# Designing a minibinder for the glutathione S-transferase GstB

A tyrosine stands on a helix of GstB, a glutathione S-transferase from Rhodobacterales, offering both an aromatic ring and a hydroxyl group. Around it lie nonpolar side chains and charged loops, which together form the site for a 93-residue minibinder. Every structure and binding outcome described here is computed, not measured.

Target sequence: MKLYGRKTSINVQKVRWLLEELGMAHELQELGGAFGGLDTAEFAALNPNKLVPVLVDGDLVLWESNAILRYLARHHSKGAVEGRSAAEIAQADMWMEWFQSTAFAPLTAVFYQTVRLPRADRDPGTCAAAVQRLNSAYQLLDQQLEGRDFLVAERLTLGDIVVGSSLYRYFTMAFDRPALPALEAYYDRLQQRPAYVEGVMVSYESLRAKES

Starting binder: MSMTKEEKVEEVARLIRKRLKKKGLSKDQAERAVKAFEKASKNMSDAVLERLIELLGEEKVDLAHVRGLIVAKRDDDSSVDDIAALRMMSDDI

Computed backbone of the complex, before any changes:
Amino acid sequence: MKLYGRKTSINVQKVRWLLEELGMAHELQELGGAFGGLDTAEFAALNPNKLVPVLVDGDLVLWESNAILRYLARHHSKGAVEGRSAAEIAQADMWMEWFQSTAFAPLTAVFYQTVRLPRADRDPGTCAAAVQRLNSAYQLLDQQLEGRDFLVAERLTLGDIVVGSSLYRYFTMAFDRPALPALEAYYDRLQQRPAYVEGVMVSYESLRAKES
Amino acid sequence: MSMTKEEKVEEVARLIRKRLKKKGLSKDQAERAVKAFEKASKNMSDAVLERLIELLGEEKVDLAHVRGLIVAKRDDDSSVDDIAALRMMSDDI
């Protein structure tokens, strides 16, 4: 099993976290960002979008991080992360879709305004609007986690993999956050998982804009 | 020699096509990115457009930086199509 990507990509981190939770051996082919290699004909043959992650499992070549997660959960988790019922699978999928449609854009905007863009190219109005939307979205997560250890089940599901992978950035990027006691406790619990530390808690400082 | 705002928008669009073609993207992929830029350009100052021309003209262009400037100037982030069109420029999150 081979994974193409870089450890500093949030979408690659979702897949790496799940692979570590499952105890699955894999080769990481470092590609993208400072590693380069996205623009080759060889990589285009694997993913026509020229983006990471890409999973190769025998003859299967699969791109889109959430599709990779669903594949791994179905064929390699024996129901542990996929869910035990159609209802659990659907609710995990609901949170995966919610993150992709609601939280990912403001998270990306805050990342650009606090890390990826040099200070001279930042827009304080854009940043403030993205922070407000991001905090509003994560207040919904805080409410969902009241009285719960996980988003959907009494154990880790793909909903947690997708949402939880964002929390290292959410809690470490330089912006003001409201009090989120249930989400903070949830993040503290995730940090006790060796798989989360290995897969998700990877510094993004190499992505920080150089100031010159 | 000052360019008009409209001339600067046209120059940025030309440079985006050139850089995405060098990156091996299809004509259709490059045009979707250009259309997303053109929508965002309505909110750009001359200074932002000049900055984009400068960045796109560098020997080693940082397309993630270019995308970041474009995304920051969108009117409304409800456009999933614009976000999808711009992701082809970089994988940097």

Each mutant is compared with its parent, the best design up to that point.

## 1. Met88Gln

The binder's Met88, in helix 5, rests against the target's Asn49. What does a polar glutamine do there?

Prediction: Binding is expected to stay about the same, and the parent is kept. Gln88 only grazes Asn49, while contacts shuffle along the binder's tail. The amide apparently offers no advantage over methionine.

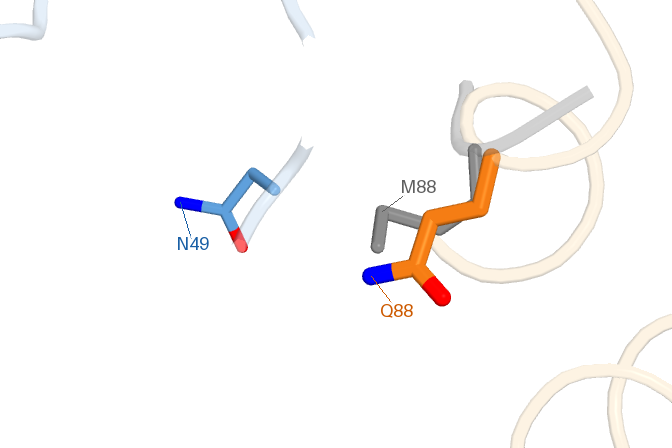
Met88Gln beside the target's Asn49, with the old side chain gray, the new one orange and target residues blue. The close-ups each come from a single predicted structure, whose polar contacts are dashed; the description keeps to bonds found in a majority of the models.

## 2. Arg67Met

Arg67, in binder helix 4, hydrogen-bonds to the target's Tyr112. How does an uncharged methionine compare?

Prediction: This is a large predicted loss, with no reliable placement of the binder. Methionine keeps much of arginine's reach but lacks its flat, hydrogen-bonding tip, which may matter beside the tyrosine.

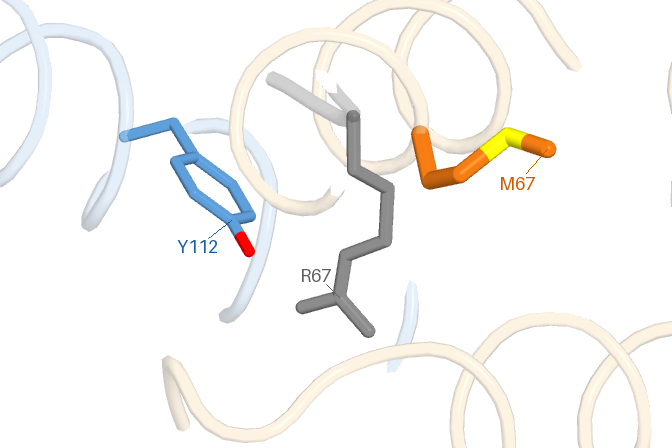
Arg67Met with the target's Tyr112.

## 3. Arg87Ala

In binder helix 5, Arg87 lies against the target's Leu51 and forms a salt bridge with its Glu64. What follows from trimming it to alanine?

Prediction: The substitution is expected to hurt. Ala87 hardly reaches Leu51 and cannot pair with Glu64. New contacts elsewhere seem not to make up for the missing long, charged side chain.

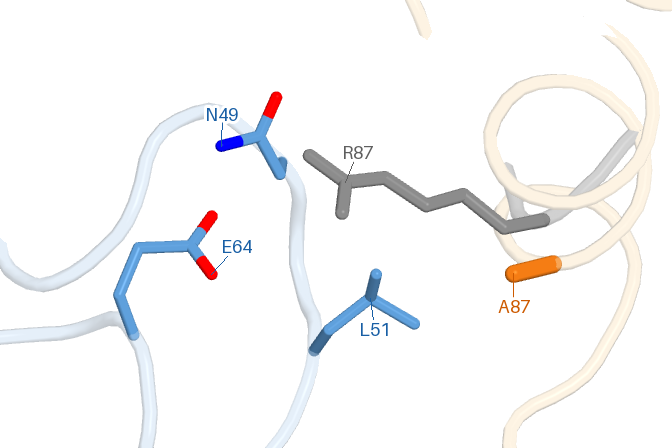
Arg87Ala with the target's Asn49, Leu51 and Glu64.

## 4. Arg87Ser

How does a small polar serine fare in place of the same arginine, with its contacts to Leu51 and Glu64?

Prediction: The mutant is a poorer predicted binder, and its position on the target is uncertain. Like alanine, serine is probably too short to replace arginine.

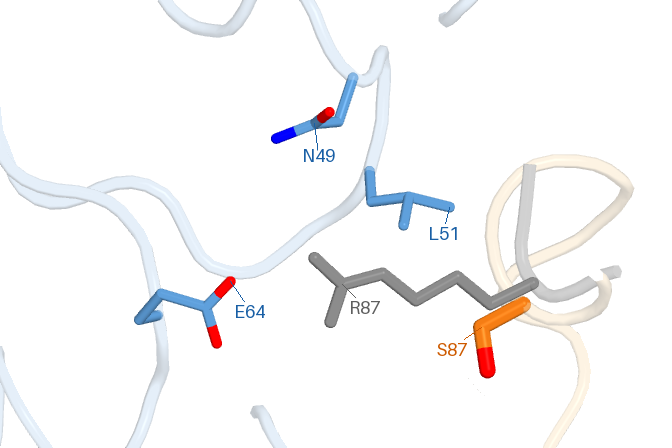
Arg87Ser with the target's Asn49, Leu51 and Glu64.

## 5. Arg67Ala, Gly68Ala and Met88Phe

The binder's Arg67 bonds to Tyr112, its neighbor Gly68 skims Tyr112 and Leu117, and Met88 meets Asn49. What happens with alanines at the first two positions and phenylalanine at the third?

Prediction: The combination is expected to hurt greatly, and no dependable complex emerges. A lost hydrogen bond or crowding at either enlarged residue could contribute, but this mutant cannot separate them.

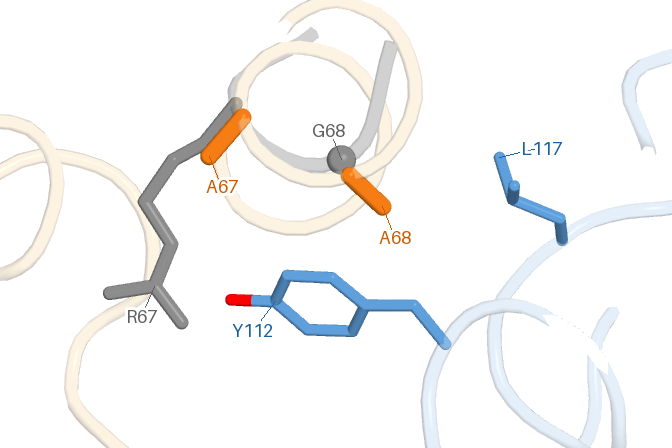
Gly68Ala and Arg67Ala with the target's Tyr112 and Leu117.

## 6. Asp77Glu

Asp77, in a binder loop, has no lasting contact with the target. Does lengthening it to glutamate matter?

Prediction: Predicted binding is essentially unchanged, so the parent stays. Glu77 does reach the target's Arg133 to form a salt bridge. Such a pair may earn little if water already accommodates both charges well.

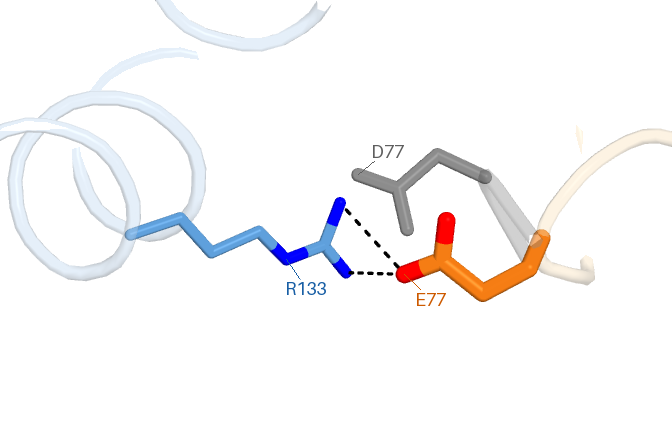
Asp77Glu with the target's Arg133.

## 7. Arg67Ala

What does alanine alone do in place of the binder's Arg67, the hydrogen-bond partner of Tyr112?

Prediction: The result is a predicted loss, though smaller than with methionine. Ala67 makes no persistent contact. The binder's Arg87 also leaves Leu51, and its Ile93 loses side-chain packing with Ile10 and Phe111, suggesting that position 67 helps seat more distant parts.

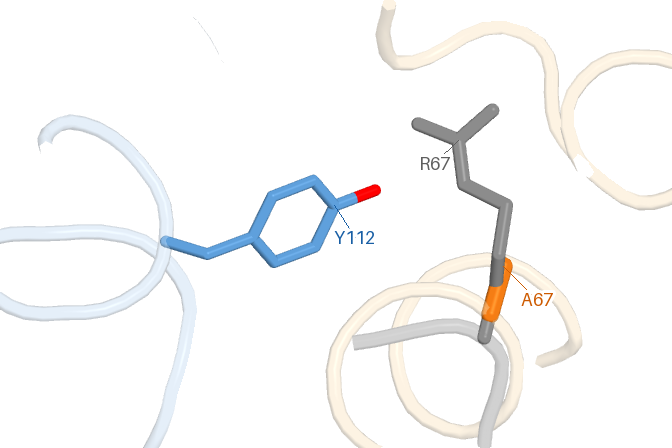
Arg67Ala with the target's Tyr112.

## 8. Arg67Leu

What if a branched, nonpolar leucine replaces the binder's Arg67 and its bond to Tyr112?

Prediction: This is a much poorer predicted binder, with no settled docking arrangement. Nonpolar bulk alone seems insufficient here, although the contacts do not explain why leucine and methionine fare worse than alanine.

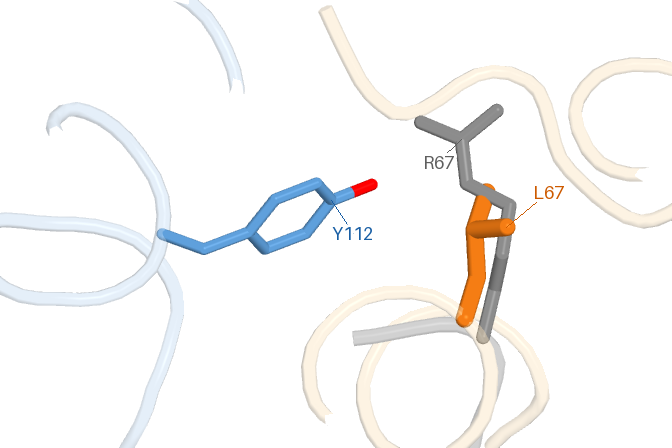
Arg67Leu with the target's Tyr112.

## 9. Ile83Phe

Ile83, in binder helix 5, just brushes the target's Ala105. How does a larger, aromatic side chain fare?

Prediction: The substitution is expected to help, and this mutant becomes the parent. Phe83 lies across Phe104, Ala105 and Thr108, probably covering a largely nonpolar patch that isoleucine leaves open. Elsewhere, the binder's Gln29 gains a hydrogen bond to Asn49, while Arg67 loses its bond to Tyr112.

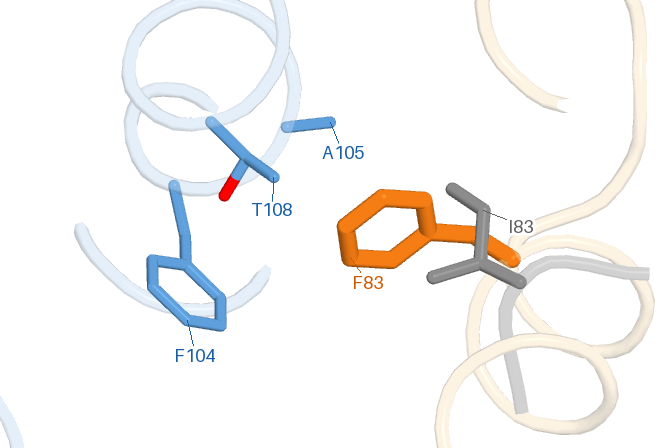
Ile83Phe with the target's Phe104, Ala105 and Thr108.

## 10. Met88Leu

The binder's Met88 still leans on Asn49. What does leucine do in its place?

Prediction: There is a predicted gain, and Leu88 is carried forward. It packs against Asn49 as methionine does, so that contact alone does not explain the result. Leucine's lower flexibility may suit the helix. The backbone of the binder's Asp92 gains a hydrogen bond to Tyr112, and Arg87 gives up its salt bridge with Glu64.

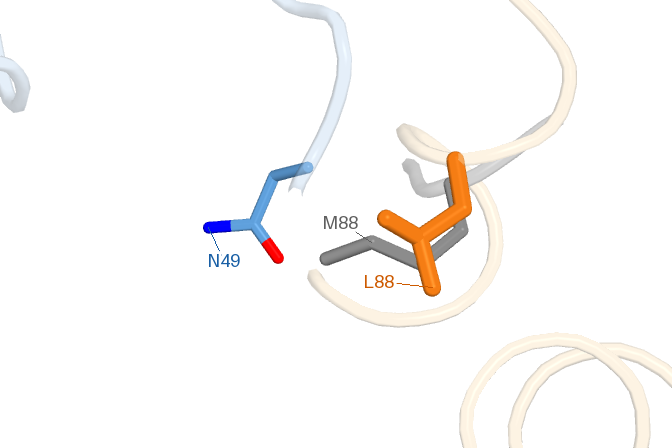
Met88Leu with the target's Asn49.

## 11. Arg32His, Asp62Glu and Phe83Val

Arg32 in binder helix 2 grazes Asn49, the loop residue Asp62 pairs with the target's Arg116, and Phe83 covers Phe104, Ala105 and Thr108. How do histidine, glutamate and valine fare in their respective places?

Prediction: The predicted loss is large, and the binder cannot be placed with confidence. Valine probably uncovers the patch beneath Phe83, but the other substitutions may share the blame.

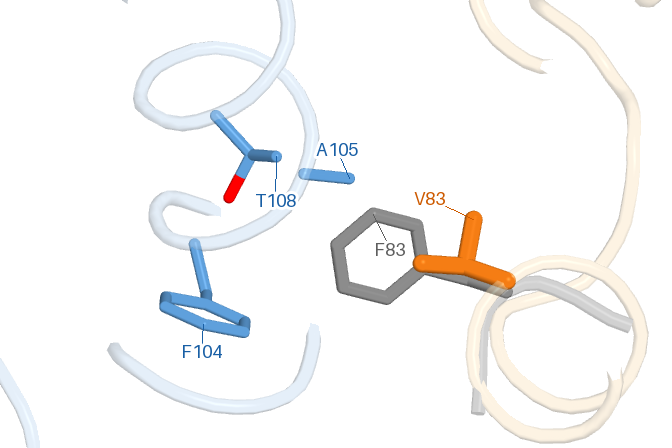
Phe83Val with the target's Phe104, Ala105 and Thr108.

## 12. Leu25Phe, Ala64Ser and Arg67Phe

The binder's loop residue Leu25 rests on the target's Lys50. In helix 4, Ala64 lightly touches Tyr112 and Arg116, and Arg67 now only skims Thr108 and Tyr112. What do two phenylalanines and a serine bring?

Prediction: The mutant is a better predicted binder, and all three substitutions enter the parent. Phe25 spans Asn49 and Lys50, Ser64 hydrogen-bonds to Tyr112 and Arg116, and Phe67 packs against Thr108 and Tyr112. The binder's Arg87 now meets Phe104, while Asp62 loses its salt bridge.

A flat ring at 67 may suit the tyrosine in a way that methionine and leucine do not. However, those were tried in an earlier parent, and no substitution here can be credited alone.

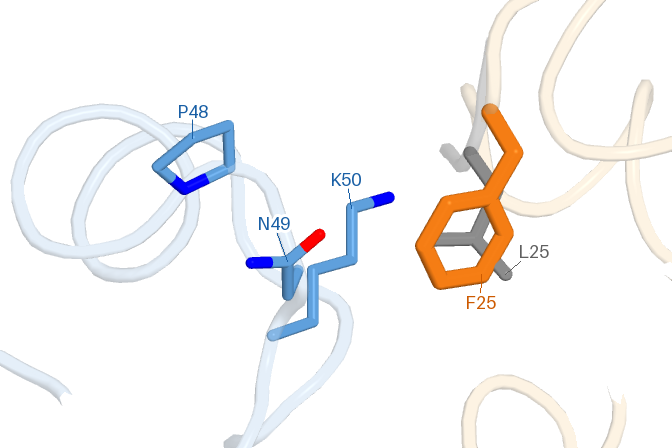
Leu25Phe with the target's Pro48, Asn49 and Lys50.

## 13. Val71Glu, Lys73His and Asp92Lys

In binder helix 4, Val71 brushes Ala109, while Lys73 pairs with Asp123 and hydrogen-bonds to Thr126. In the tail, Asp92 bonds to the target's Ser9 and Asn11 and, through its backbone, to Arg6 and Arg116. What follows when all three change charge?

Prediction: Together they are expected to hurt badly, leaving no trustworthy model of the complex. Glu71 brings charge near a nonpolar residue, His73 probably weakens a salt bridge, and Lys92 puts positive charge near arginines. Any of these could be responsible.

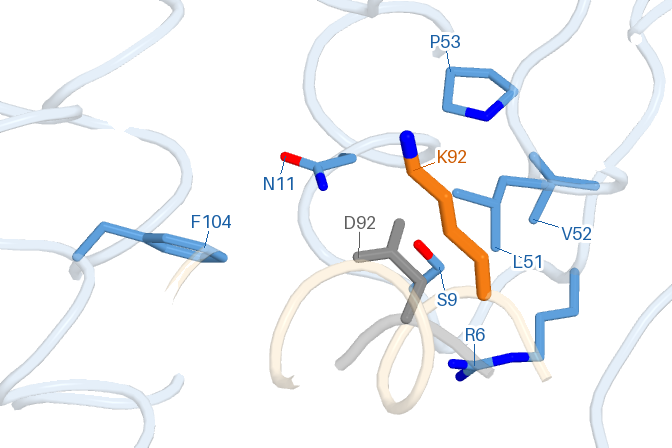
Asp92Lys with the target's Arg6, Ser9, Asn11, Leu51, Val52, Pro53 and Phe104.

## 14. Phe83Tyr

The binder's Phe83 sits on Phe104, Ala105 and Thr108. What does adding a hydroxyl to its ring do?

Prediction: The mutant is a poorer predicted binder, so Phe83 stays. Tyr83 still meets Phe104 and Ala105 but trades packing against Thr108 for a hydrogen bond. That bond may not repay the cost of taking the hydroxyl out of water.

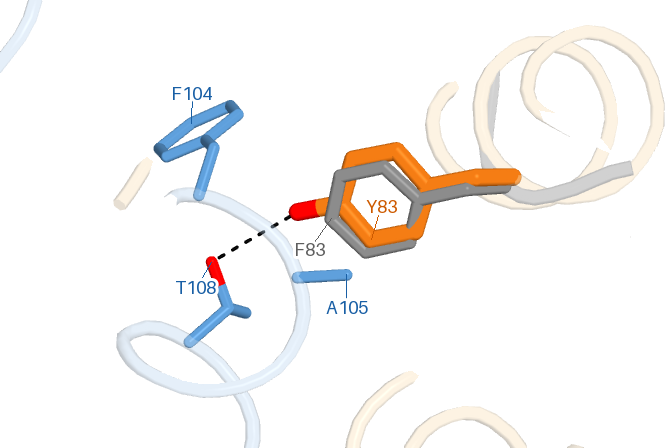
Phe83Tyr with the target's Phe104, Ala105 and Thr108.

## 15. Leu69Ile

Leu69, in binder helix 4, lies against the target's Leu117 and Asp121. Does moving its branch point make a difference?

Prediction: Isoleucine is expected to help, and the mutant becomes the parent. Ile69 touches the same residues, so the contacts leave the gain unexplained. A closer match in shape is one possibility.

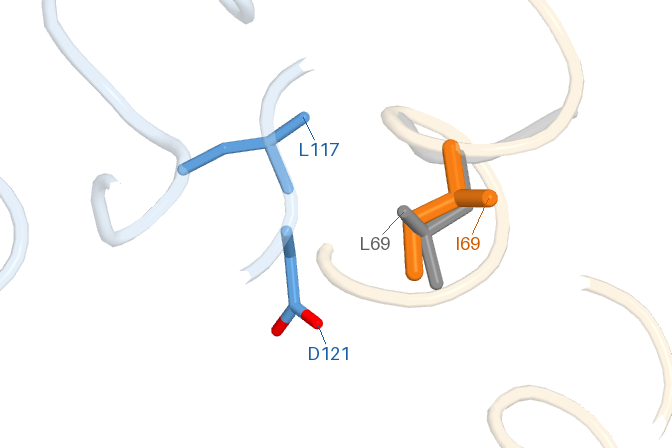
Leu69Ile with the target's Leu117 and Asp121.

## 16. Arg51Asp

Arg51, in binder helix 3, rests against the target's Asp121 and forms a salt bridge with it. What does reversing its charge do?

Prediction: This brings a large predicted loss, with no convincing bound arrangement, and the parent is kept. The likely cause is that an attractive pair gives way to two negative charges near each other.

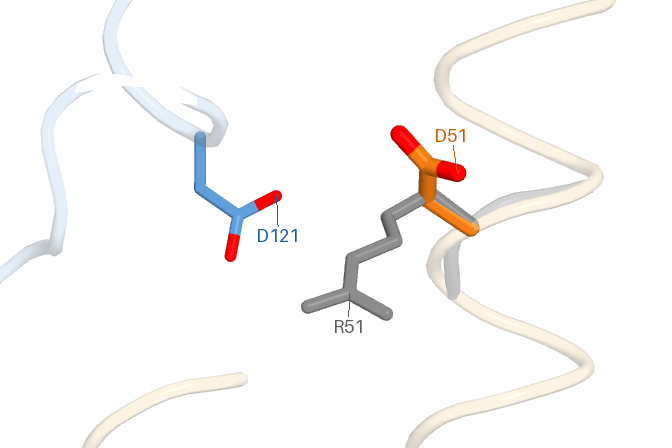
Arg51Asp laid onto the parent's pose, with the target's Asp121.

## What does GstB want from a binder?

The best design is mutant 15, which carries Leu25Phe, Ala64Ser, Arg67Phe, Leu69Ile, Ile83Phe and Met88Leu. It is a far better predicted binder than the starting design, and its interface is modelled with confidence.

Final binder: MSMTKEEKVEEVARLIRKRLKKKGFSKDQAERAVKAFEKASKNMSDAVLERLIELLGEEKVDLSHVFGIIVAKRDDDSSVDDFAALRLMSDDI

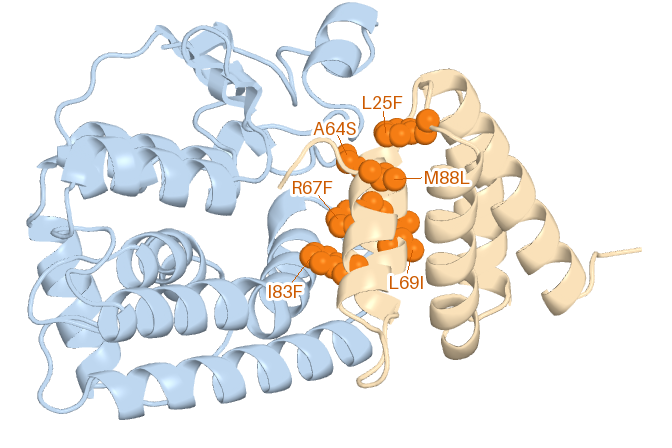
The final complex, with the target pale blue, the binder pale orange and side chains that differ from the start as orange spheres.

The predictions favor nonpolar coverage of the target helix running from Phe104 to Tyr112. Phenylalanine at binder position 83 has the clearest support, outperforming both isoleucine and tyrosine. Phe67 covers Thr108 and Tyr112, though its support is shared with Phe25 and Ser64, and Ser64's hydrogen bonds are not evident in the final model. Against the target's loops, the predictions favor isoleucine at 69, beside Leu117, and leucine at 88, beside Asn49.

They also favor keeping arginine at binder position 51, opposite Asp121, and a long side chain such as arginine at 87. The binder's Lys23, Lys73, Asp76 and Asp91 meet opposite charges on the target, His65 packs against Leu117 and Pro118, Asp92 bonds to Ser9 and Asn11, and Ile93 nestles against Ile10, Phe104 and Thr108. None of these is tested alone.

The choices to avoid, according to the predictions, are aspartate at 51, alanine or serine at 87, a ring hydroxyl at 83, and alanine, methionine or leucine at 67. An added polar contact is no guarantee of a predicted gain, as Glu77 and Tyr83 show.